The target was profilin, with the sequence: MSWDSYLDNLVAQADGHADRAAIIGLDGGASWTTAGHPNGIALQDGEGAKIAECFKRKDFSKFQASGVFLEGEKYQFLREEDGKLVMAKKKDKGSMTLQSSKTAIVIGHCPEGGQQGSLNKAVAVIAEYLESVNM

The starting design was an 82-residue minibinder: QPPPPDLTAEELLDMAATAYRKGGISPERIEAAARRFGSPEGERAAEVVRRQGLPEIAADLAAIGDDPEARADYLRDRLRRV

All structures were computed rather than measured, so every effect on binding should be read as a prediction.

The first variant carried M15I and G23N, both in the binder's first helix. M15 had rested against profilin's V125 and Y129, and the backbone of G23 had hydrogen-bonded to target K121. The variant was a far poorer predicted binder than the start, which remained the running best. It could not be placed reliably on the target. A β-branched isoleucine may have lacked the reach of methionine, although the two mutations were not separated.

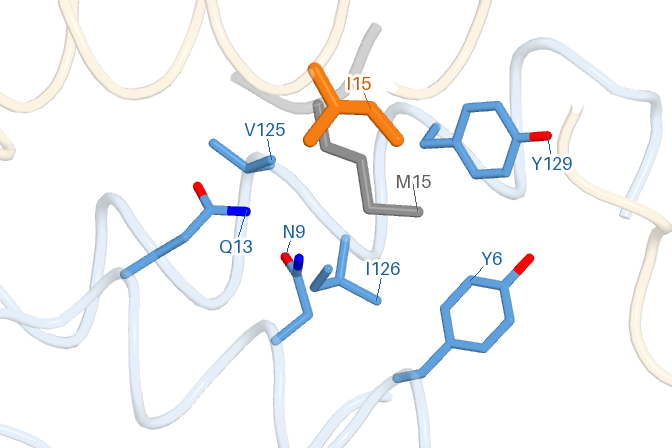
M15I near target V125 and Y129, with the old side chain in gray, the new one in orange and the target's residues in blue. Throughout, dashed lines are the polar contacts of just the one model drawn; only those that persist from model to model count as bonds in the text.

P5I replaced a proline in the binder's N-terminal loop that had grazed target M1, and L12S replaced a first-helix leucine that had leaned on target N9. Predicted binding was greatly reduced, and no dependable binding mode emerged. Serine offers little nonpolar surface and favors helices less than leucine does, which may have contributed.

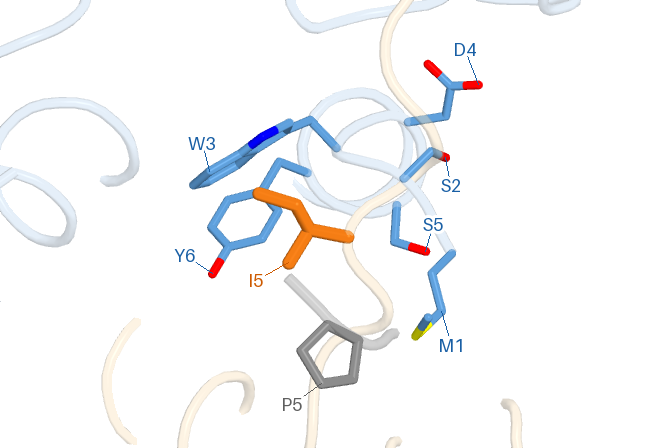
P5I near target M1, S2 and W3, with the variant laid onto the earlier design's pose.

G23D added a side chain at the glycine whose backbone had bonded to target K121. It was paired with R36A in the second helix, where the arginine had hydrogen-bonded to the backbone of target A12. This variant was predicted to bind much more tightly and became the running best, with both mutations carried forward. D23 lay against target V125, despite the nearby like charge of target E128, and A36 met target D8. The binder also shifted: its P2 reached profilin's W32 and M135 and its P5 reached W3, while its L7 left target S5 and its E11 lost a hydrogen bond and packing with target Y129. The gain may have come from this reseating of the N-terminal loop, but neither mutation could be credited alone.

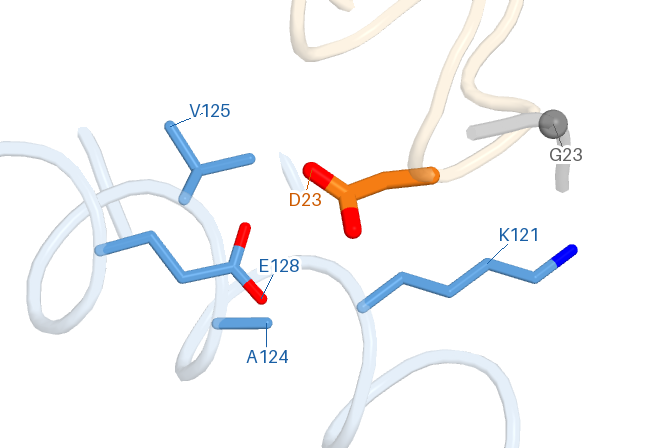
G23D near target K121, V125 and E128, with the earlier binder laid onto the variant's pose.

The next variant combined P4I and A33R. In the loop, P4 had contacted target S2 and W3. In the second helix, A33 had nestled against target N9, A12 and Q13, with a backbone hydrogen bond to N9. The pair was predicted to destabilize the complex severely, and the model gave no trustworthy placement. Arginine was plausibly too large for a site where the two proteins' helices approached so closely, and losing proline may have loosened the loop.

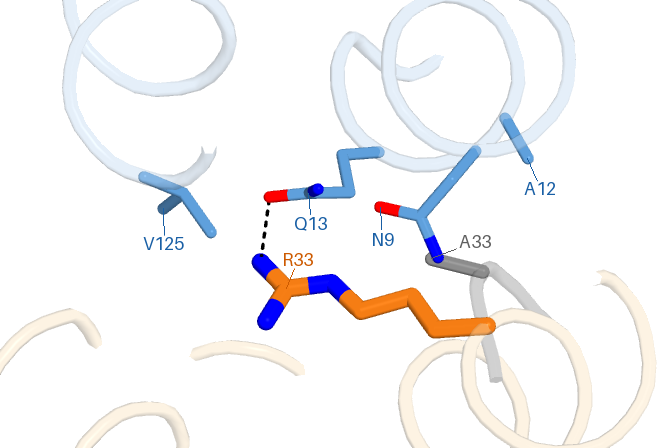
A33R beside target N9, A12, Q13 and V125.

K22R altered a first-helix lysine that had formed a salt bridge with target E128, while F37I altered a second-helix phenylalanine lodged among target M1, S5, Y6 and N9. The result was a much poorer predicted binder. R22 preserved the salt bridge, but I37 reached only target M1. Binder E11 regained its hydrogen bond to target Y129, whereas binder D6 lost one to the backbone of target M1, and binder P5 and D23 each lost packing. Removal of the broad aromatic ring seemed the likelier cause.

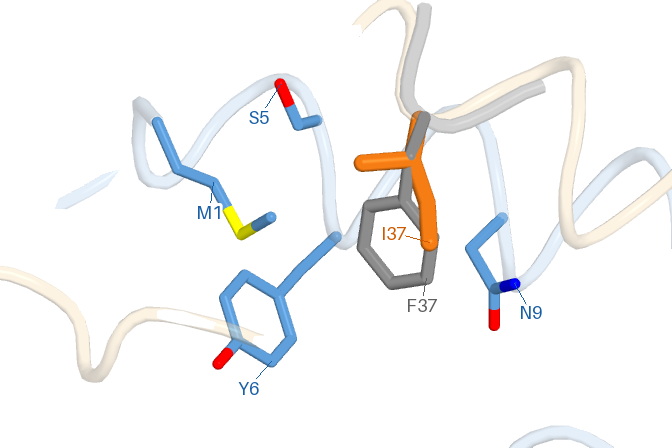
F37I with target M1, S5, Y6 and N9.

R29K and A32R both lay in the second helix. R29 had made a salt bridge with target D15 and a hydrogen bond to the backbone of target A12, a residue that binder A32 only brushed. Binding was predicted to be far weaker. K29 and R32 both paired with target D15, but the bond to A12 disappeared, as did that between binder D6 and target M1. An extra positive charge apparently could not substitute for the hydrogen-bonding geometry of the original arginine.

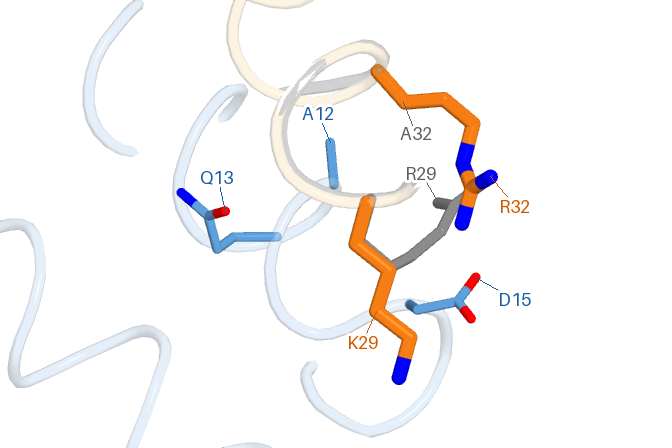
R29K and A32R near target A12, Q13 and D15.

P3F changed a loop proline that had scarcely met target W3 and M135, and D23I changed the aspartate lying on target V125 near E128. Predicted binding was reduced. F3 remained peripheral, while I23 spread across target K121, A124 and V125. Binder D6 lost its hydrogen bond, and binder K22 its packing against target E128. These losses, or a more flexible loop, may have outweighed the relief of charge repulsion.

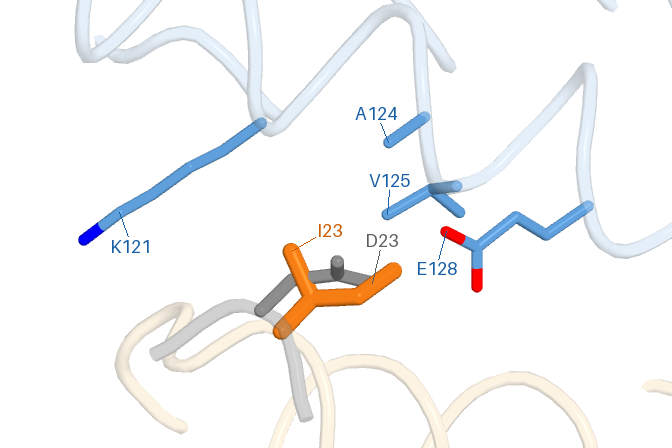
D23I with target K121, A124, V125 and E128.

P2L was tested with E11A. The loop residue P2 had lain against target W32 and M135 and formed a backbone hydrogen bond to W3, while E11, in the first helix, had only skimmed target Y129. The variant was predicted to bind much more weakly. L2 retained the proline's contacts and added target T103, and A11 settled on target Y129. Only the hydrogen bond from binder D6 was lost, so the contacts did not explain the size of the effect.

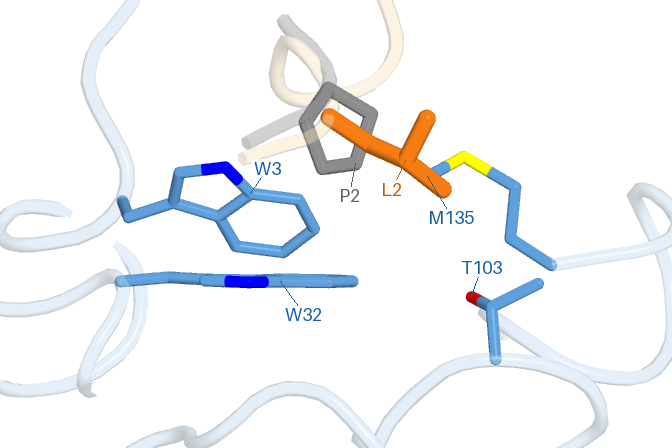
P2L among target W3, W32, T103 and M135.

P4V and A33H replaced the proline on target S2 and W3 and the alanine facing target N9, A12 and Q13. Predicted binding was sharply reduced, with no well-defined complex. As with arginine, a histidine at binder position 33 may have crowded the target helix, though the effect could not be separated from the loss of P4.

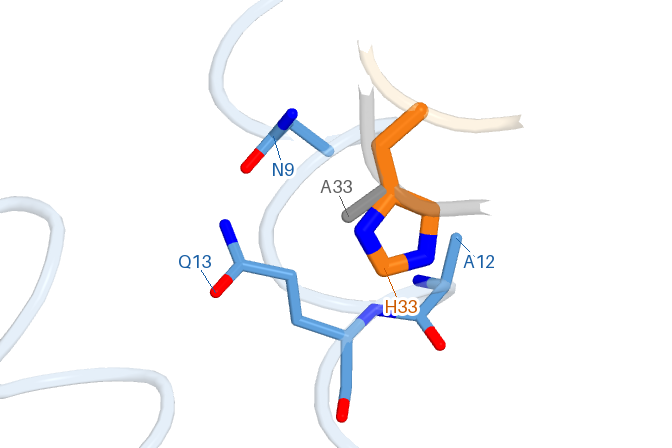
A33H beside target N9, A12 and Q13.

Another variant paired P5M with F37Y. In the running best, P5 touched target W3, Y6, Y129, L130 and M135 and made a backbone hydrogen bond to Y6, while F37 sat among target M1, S5, Y6 and N9. This was a far poorer predicted binder, whose position on profilin was uncertain. Methionine may have relaxed the loop, or the tyrosine hydroxyl may have found no room.

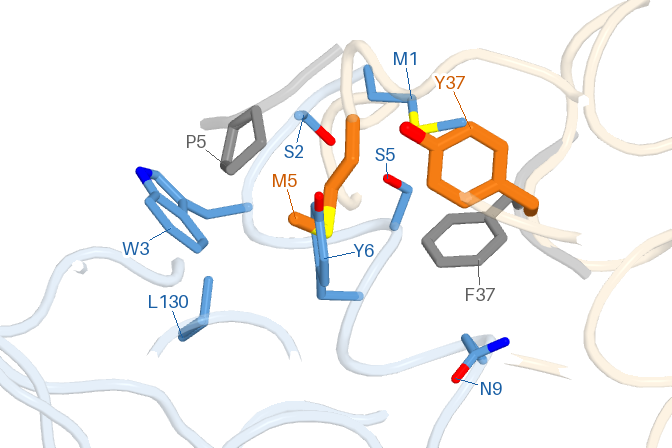
P5M and F37Y near target M1, W3, Y6 and N9, with the variant laid onto the earlier design's pose.

P4Y placed an aromatic residue where proline had met target S2 and W3, and A36T enlarged the alanine next to target D8. Together they were predicted to destabilize the complex markedly. Y4 kept the proline's partners and added packing and a hydrogen bond to target M1, and T36 still touched target D8. However, binder P5 parted from target Y6, binder A33 parted from target A12, and binder D6 lost its hydrogen bond. The local gains seemed to come at the expense of the wider fit.

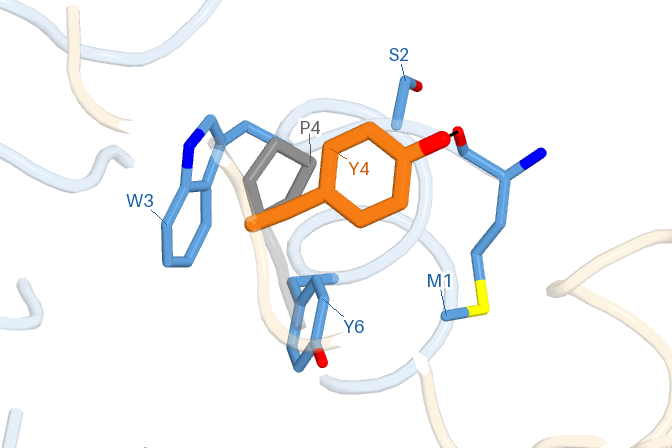
P4Y with target M1, S2, W3 and Y6.

In the second helix, A34T changed an alanine in marginal contact with target N9, and F37A removed the ring from among target M1, S5, Y6 and N9. Binding was predicted to be much weaker, and no reliable arrangement was found. Alanine probably left most of the phenylalanine's site unfilled.

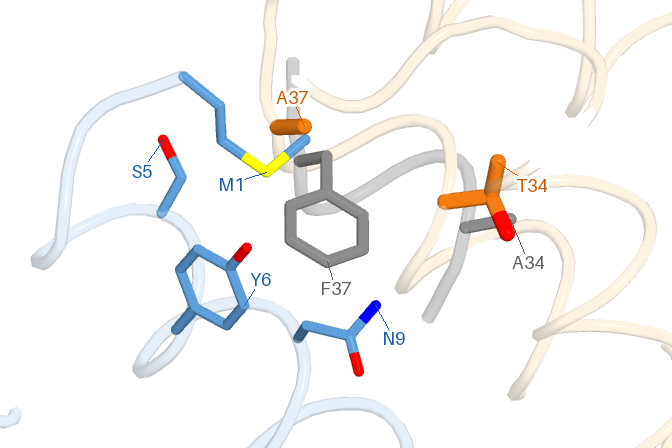
F37A and A34T near target M1, S5, Y6 and N9.

A36L and F37V altered neighboring residues, the alanine on target D8 and the phenylalanine on target M1, S5, Y6 and N9. The variant was a much poorer predicted binder and lacked a credible docked structure. Valine presumably could not cover the same surface as the ring, and leucine may have been too bulky beside the target's aspartate.

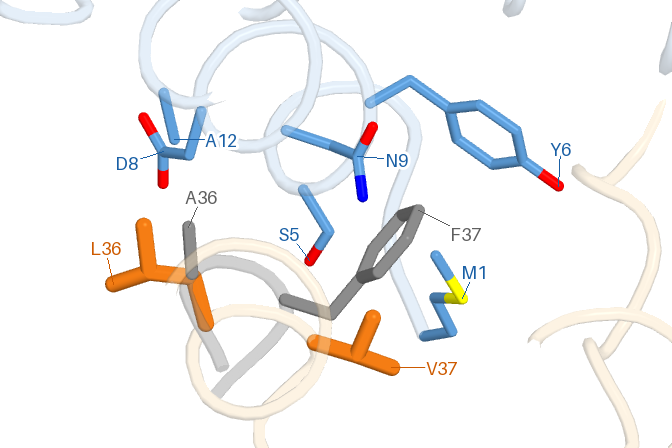
F37V and A36L near target M1, S5, Y6, D8 and N9.

D23R reversed the charge of the residue beside target V125 and E128, and I25V shortened a loop isoleucine that had touched target Q13 and K121. The variant was predicted to bind more weakly. R23 formed a salt bridge with profilin's E128 and lay along its K121, A124 and V125, but V25 no longer reached K121, and binder K22 lost its packing on E128. The new salt bridge may have added little because K22 already paired with that glutamate.

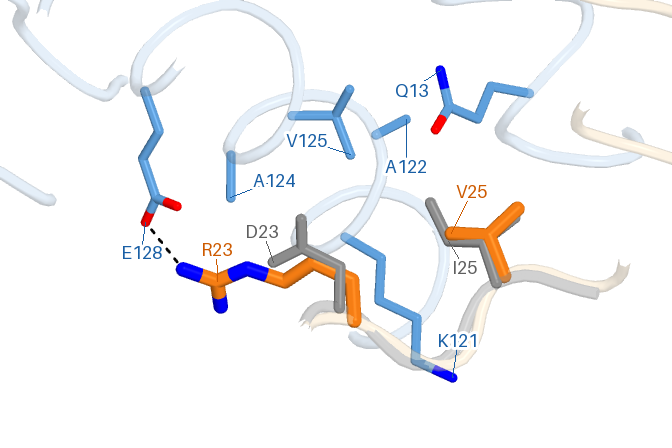
D23R and I25V with target Q13, K121, A124, V125 and E128.

L7P replaced a loop leucine that had contacted target M1, Y6 and Y129, while F37G deleted the side chain that had covered target M1, S5, Y6 and N9. Predicted binding was greatly reduced, and the binder found no clear position. Both mutations withdrew nonpolar surface from around target M1 and Y6, a likely reason for the decline.

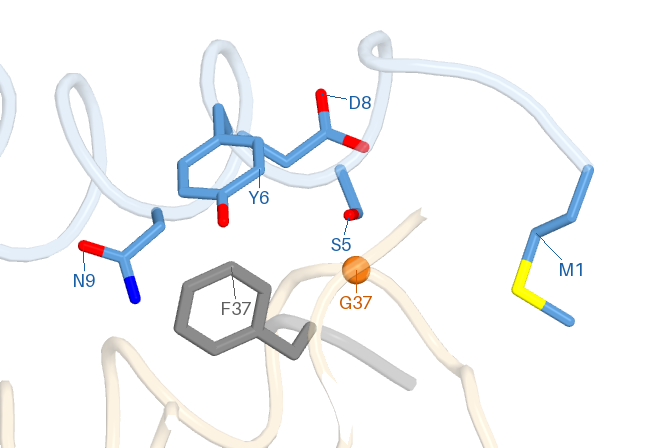
F37G near target M1, S5, Y6, D8 and N9.

P3V changed the proline at the fringe of target W3 and M135, and K22A removed the lysine paired with target E128. The mutations were predicted to destabilize the complex substantially. V3 stayed at the fringe, A22 made no consistent contact with profilin, and binder P5 lost its packing on target Y6. Loss of the salt bridge was the simplest explanation, although a change in loop shape may have contributed.

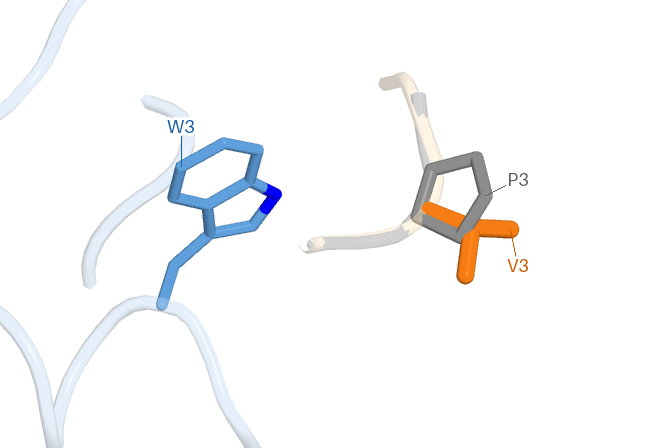
P3V beside target W3.

D23Y was combined with A33G. D23 had touched target V125 close to E128, and A33 had fitted against target N9, A12 and Q13. Predicted binding was improved, and the variant became the running best, with both mutations retained. Y23 lay across target K121, A124, V125 and E128 and hydrogen-bonded to that glutamate, while G33 kept the backbone bond to target N9. Binder R29 gained contact with target Q13 and binder S39 with target M1, although binder K22 and I25 each lost some packing. Tyrosine may have helped by exchanging repulsion for a hydrogen bond, and glycine by letting the helices approach, but neither effect was isolated.

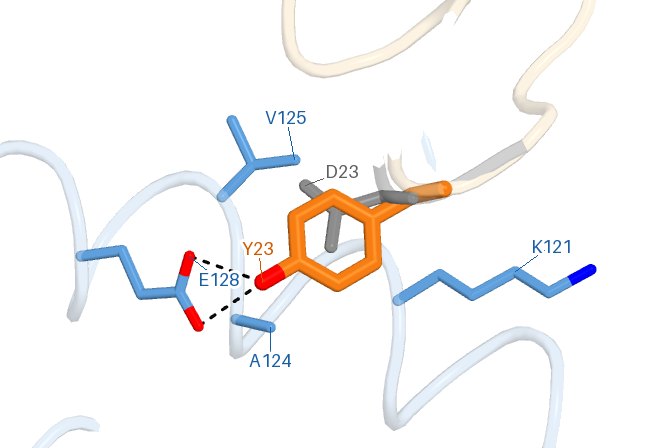
D23Y with target K121, A124, V125 and E128.

On this background, L7P replaced the leucine on target M1, Y6 and Y129, and G33R replaced the glycine bonded to target N9. The variant was predicted to bind far more weakly. P7 retained only target Y129, while R33 contacted target N9, Q13 and V125 and hydrogen-bonded to Q13. Binder P3, P4 and I25 gained packing, but Q1 and P2 lost their hydrogen bonds to target W32 and W3, and P2 moved off W32. The new proline may have distorted the loop, and the arginine may have wedged the helices apart.

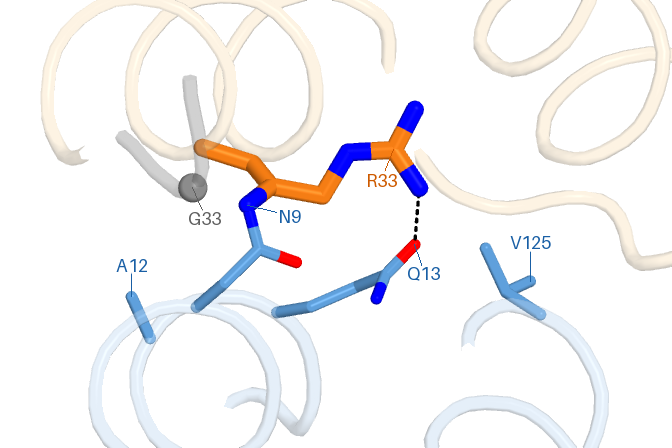
G33R beside target N9, A12, Q13 and V125.

P5L altered the proline set among target W3, Y6, Y129, L130 and M135, and Y23D restored aspartate where tyrosine had spanned target K121, A124, V125 and E128. Predicted binding was essentially unchanged, and the running best was kept. L5 held the backbone bond to target Y6 but packed against only W3 and M135. D23 returned to target V125 near E128, while binder K22 and I25 recovered their earlier packing. That recovery may have offset the losses. The result also suggested that Y23 was not essential and that A33G had contributed to the earlier gain.

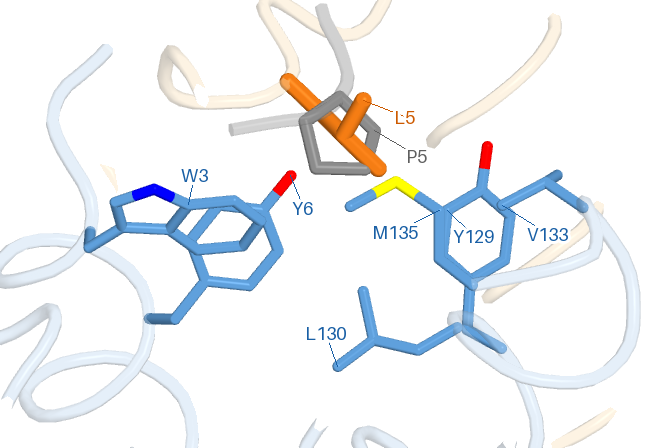
P5L among target W3, Y6, Y129, L130 and M135.

The best design overall carried G23Y, A33G and R36A and was a far better predicted binder than the start, with a confidently modeled interface. Its sequence was: QPPPPDLTAEELLDMAATAYRKYGISPERIEAGARAFGSPEGERAAEVVRRQGLPEIAADLAAIGDDPEARADYLRDRLRRV

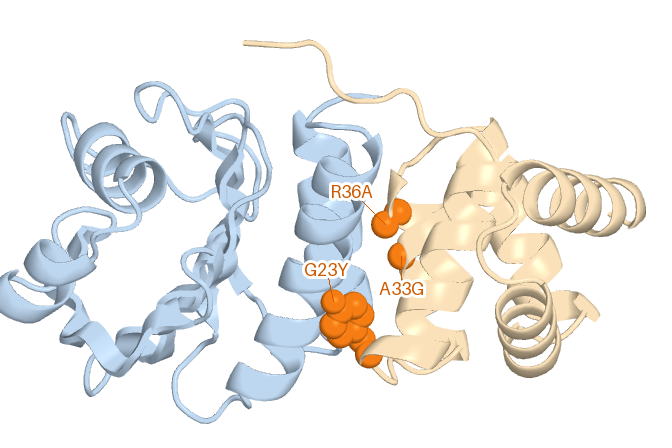
The whole final complex, with profilin in pale blue, the binder in pale orange and the side chains that differ from the start as orange spheres.

Overall, the predictions favored a proline-rich N-terminal loop lying over profilin's W3, Y6, W32, Y129 and M135. Binder P2, P4, P5 and L7 supplied the nonpolar packing, supported by hydrogen bonds from Q1, D6 and the loop backbone. Leucine appeared tolerable at binder position 5, but every variant that replaced P2, P3, P4 or L7 fared worse. In and just after the binder's first helix, the preferred pattern was M15 on target Y129, a positive K22 opposite target E128, and I25 on target K121. Binder position 23 accepted tyrosine or aspartate.

In the binder's second helix, the predictions favored arginine at 29 for target D15 and the A12 backbone, glycine or alanine at 33, alanine at 36, and phenylalanine at 37 against target M1, S5, Y6 and N9. They argued against bulk at 33 or 36, any of the tested replacements for F37, and adding local contacts at the cost of the loop's fit. Because the mutations were made in pairs, these preferences remained inferences from the whole series.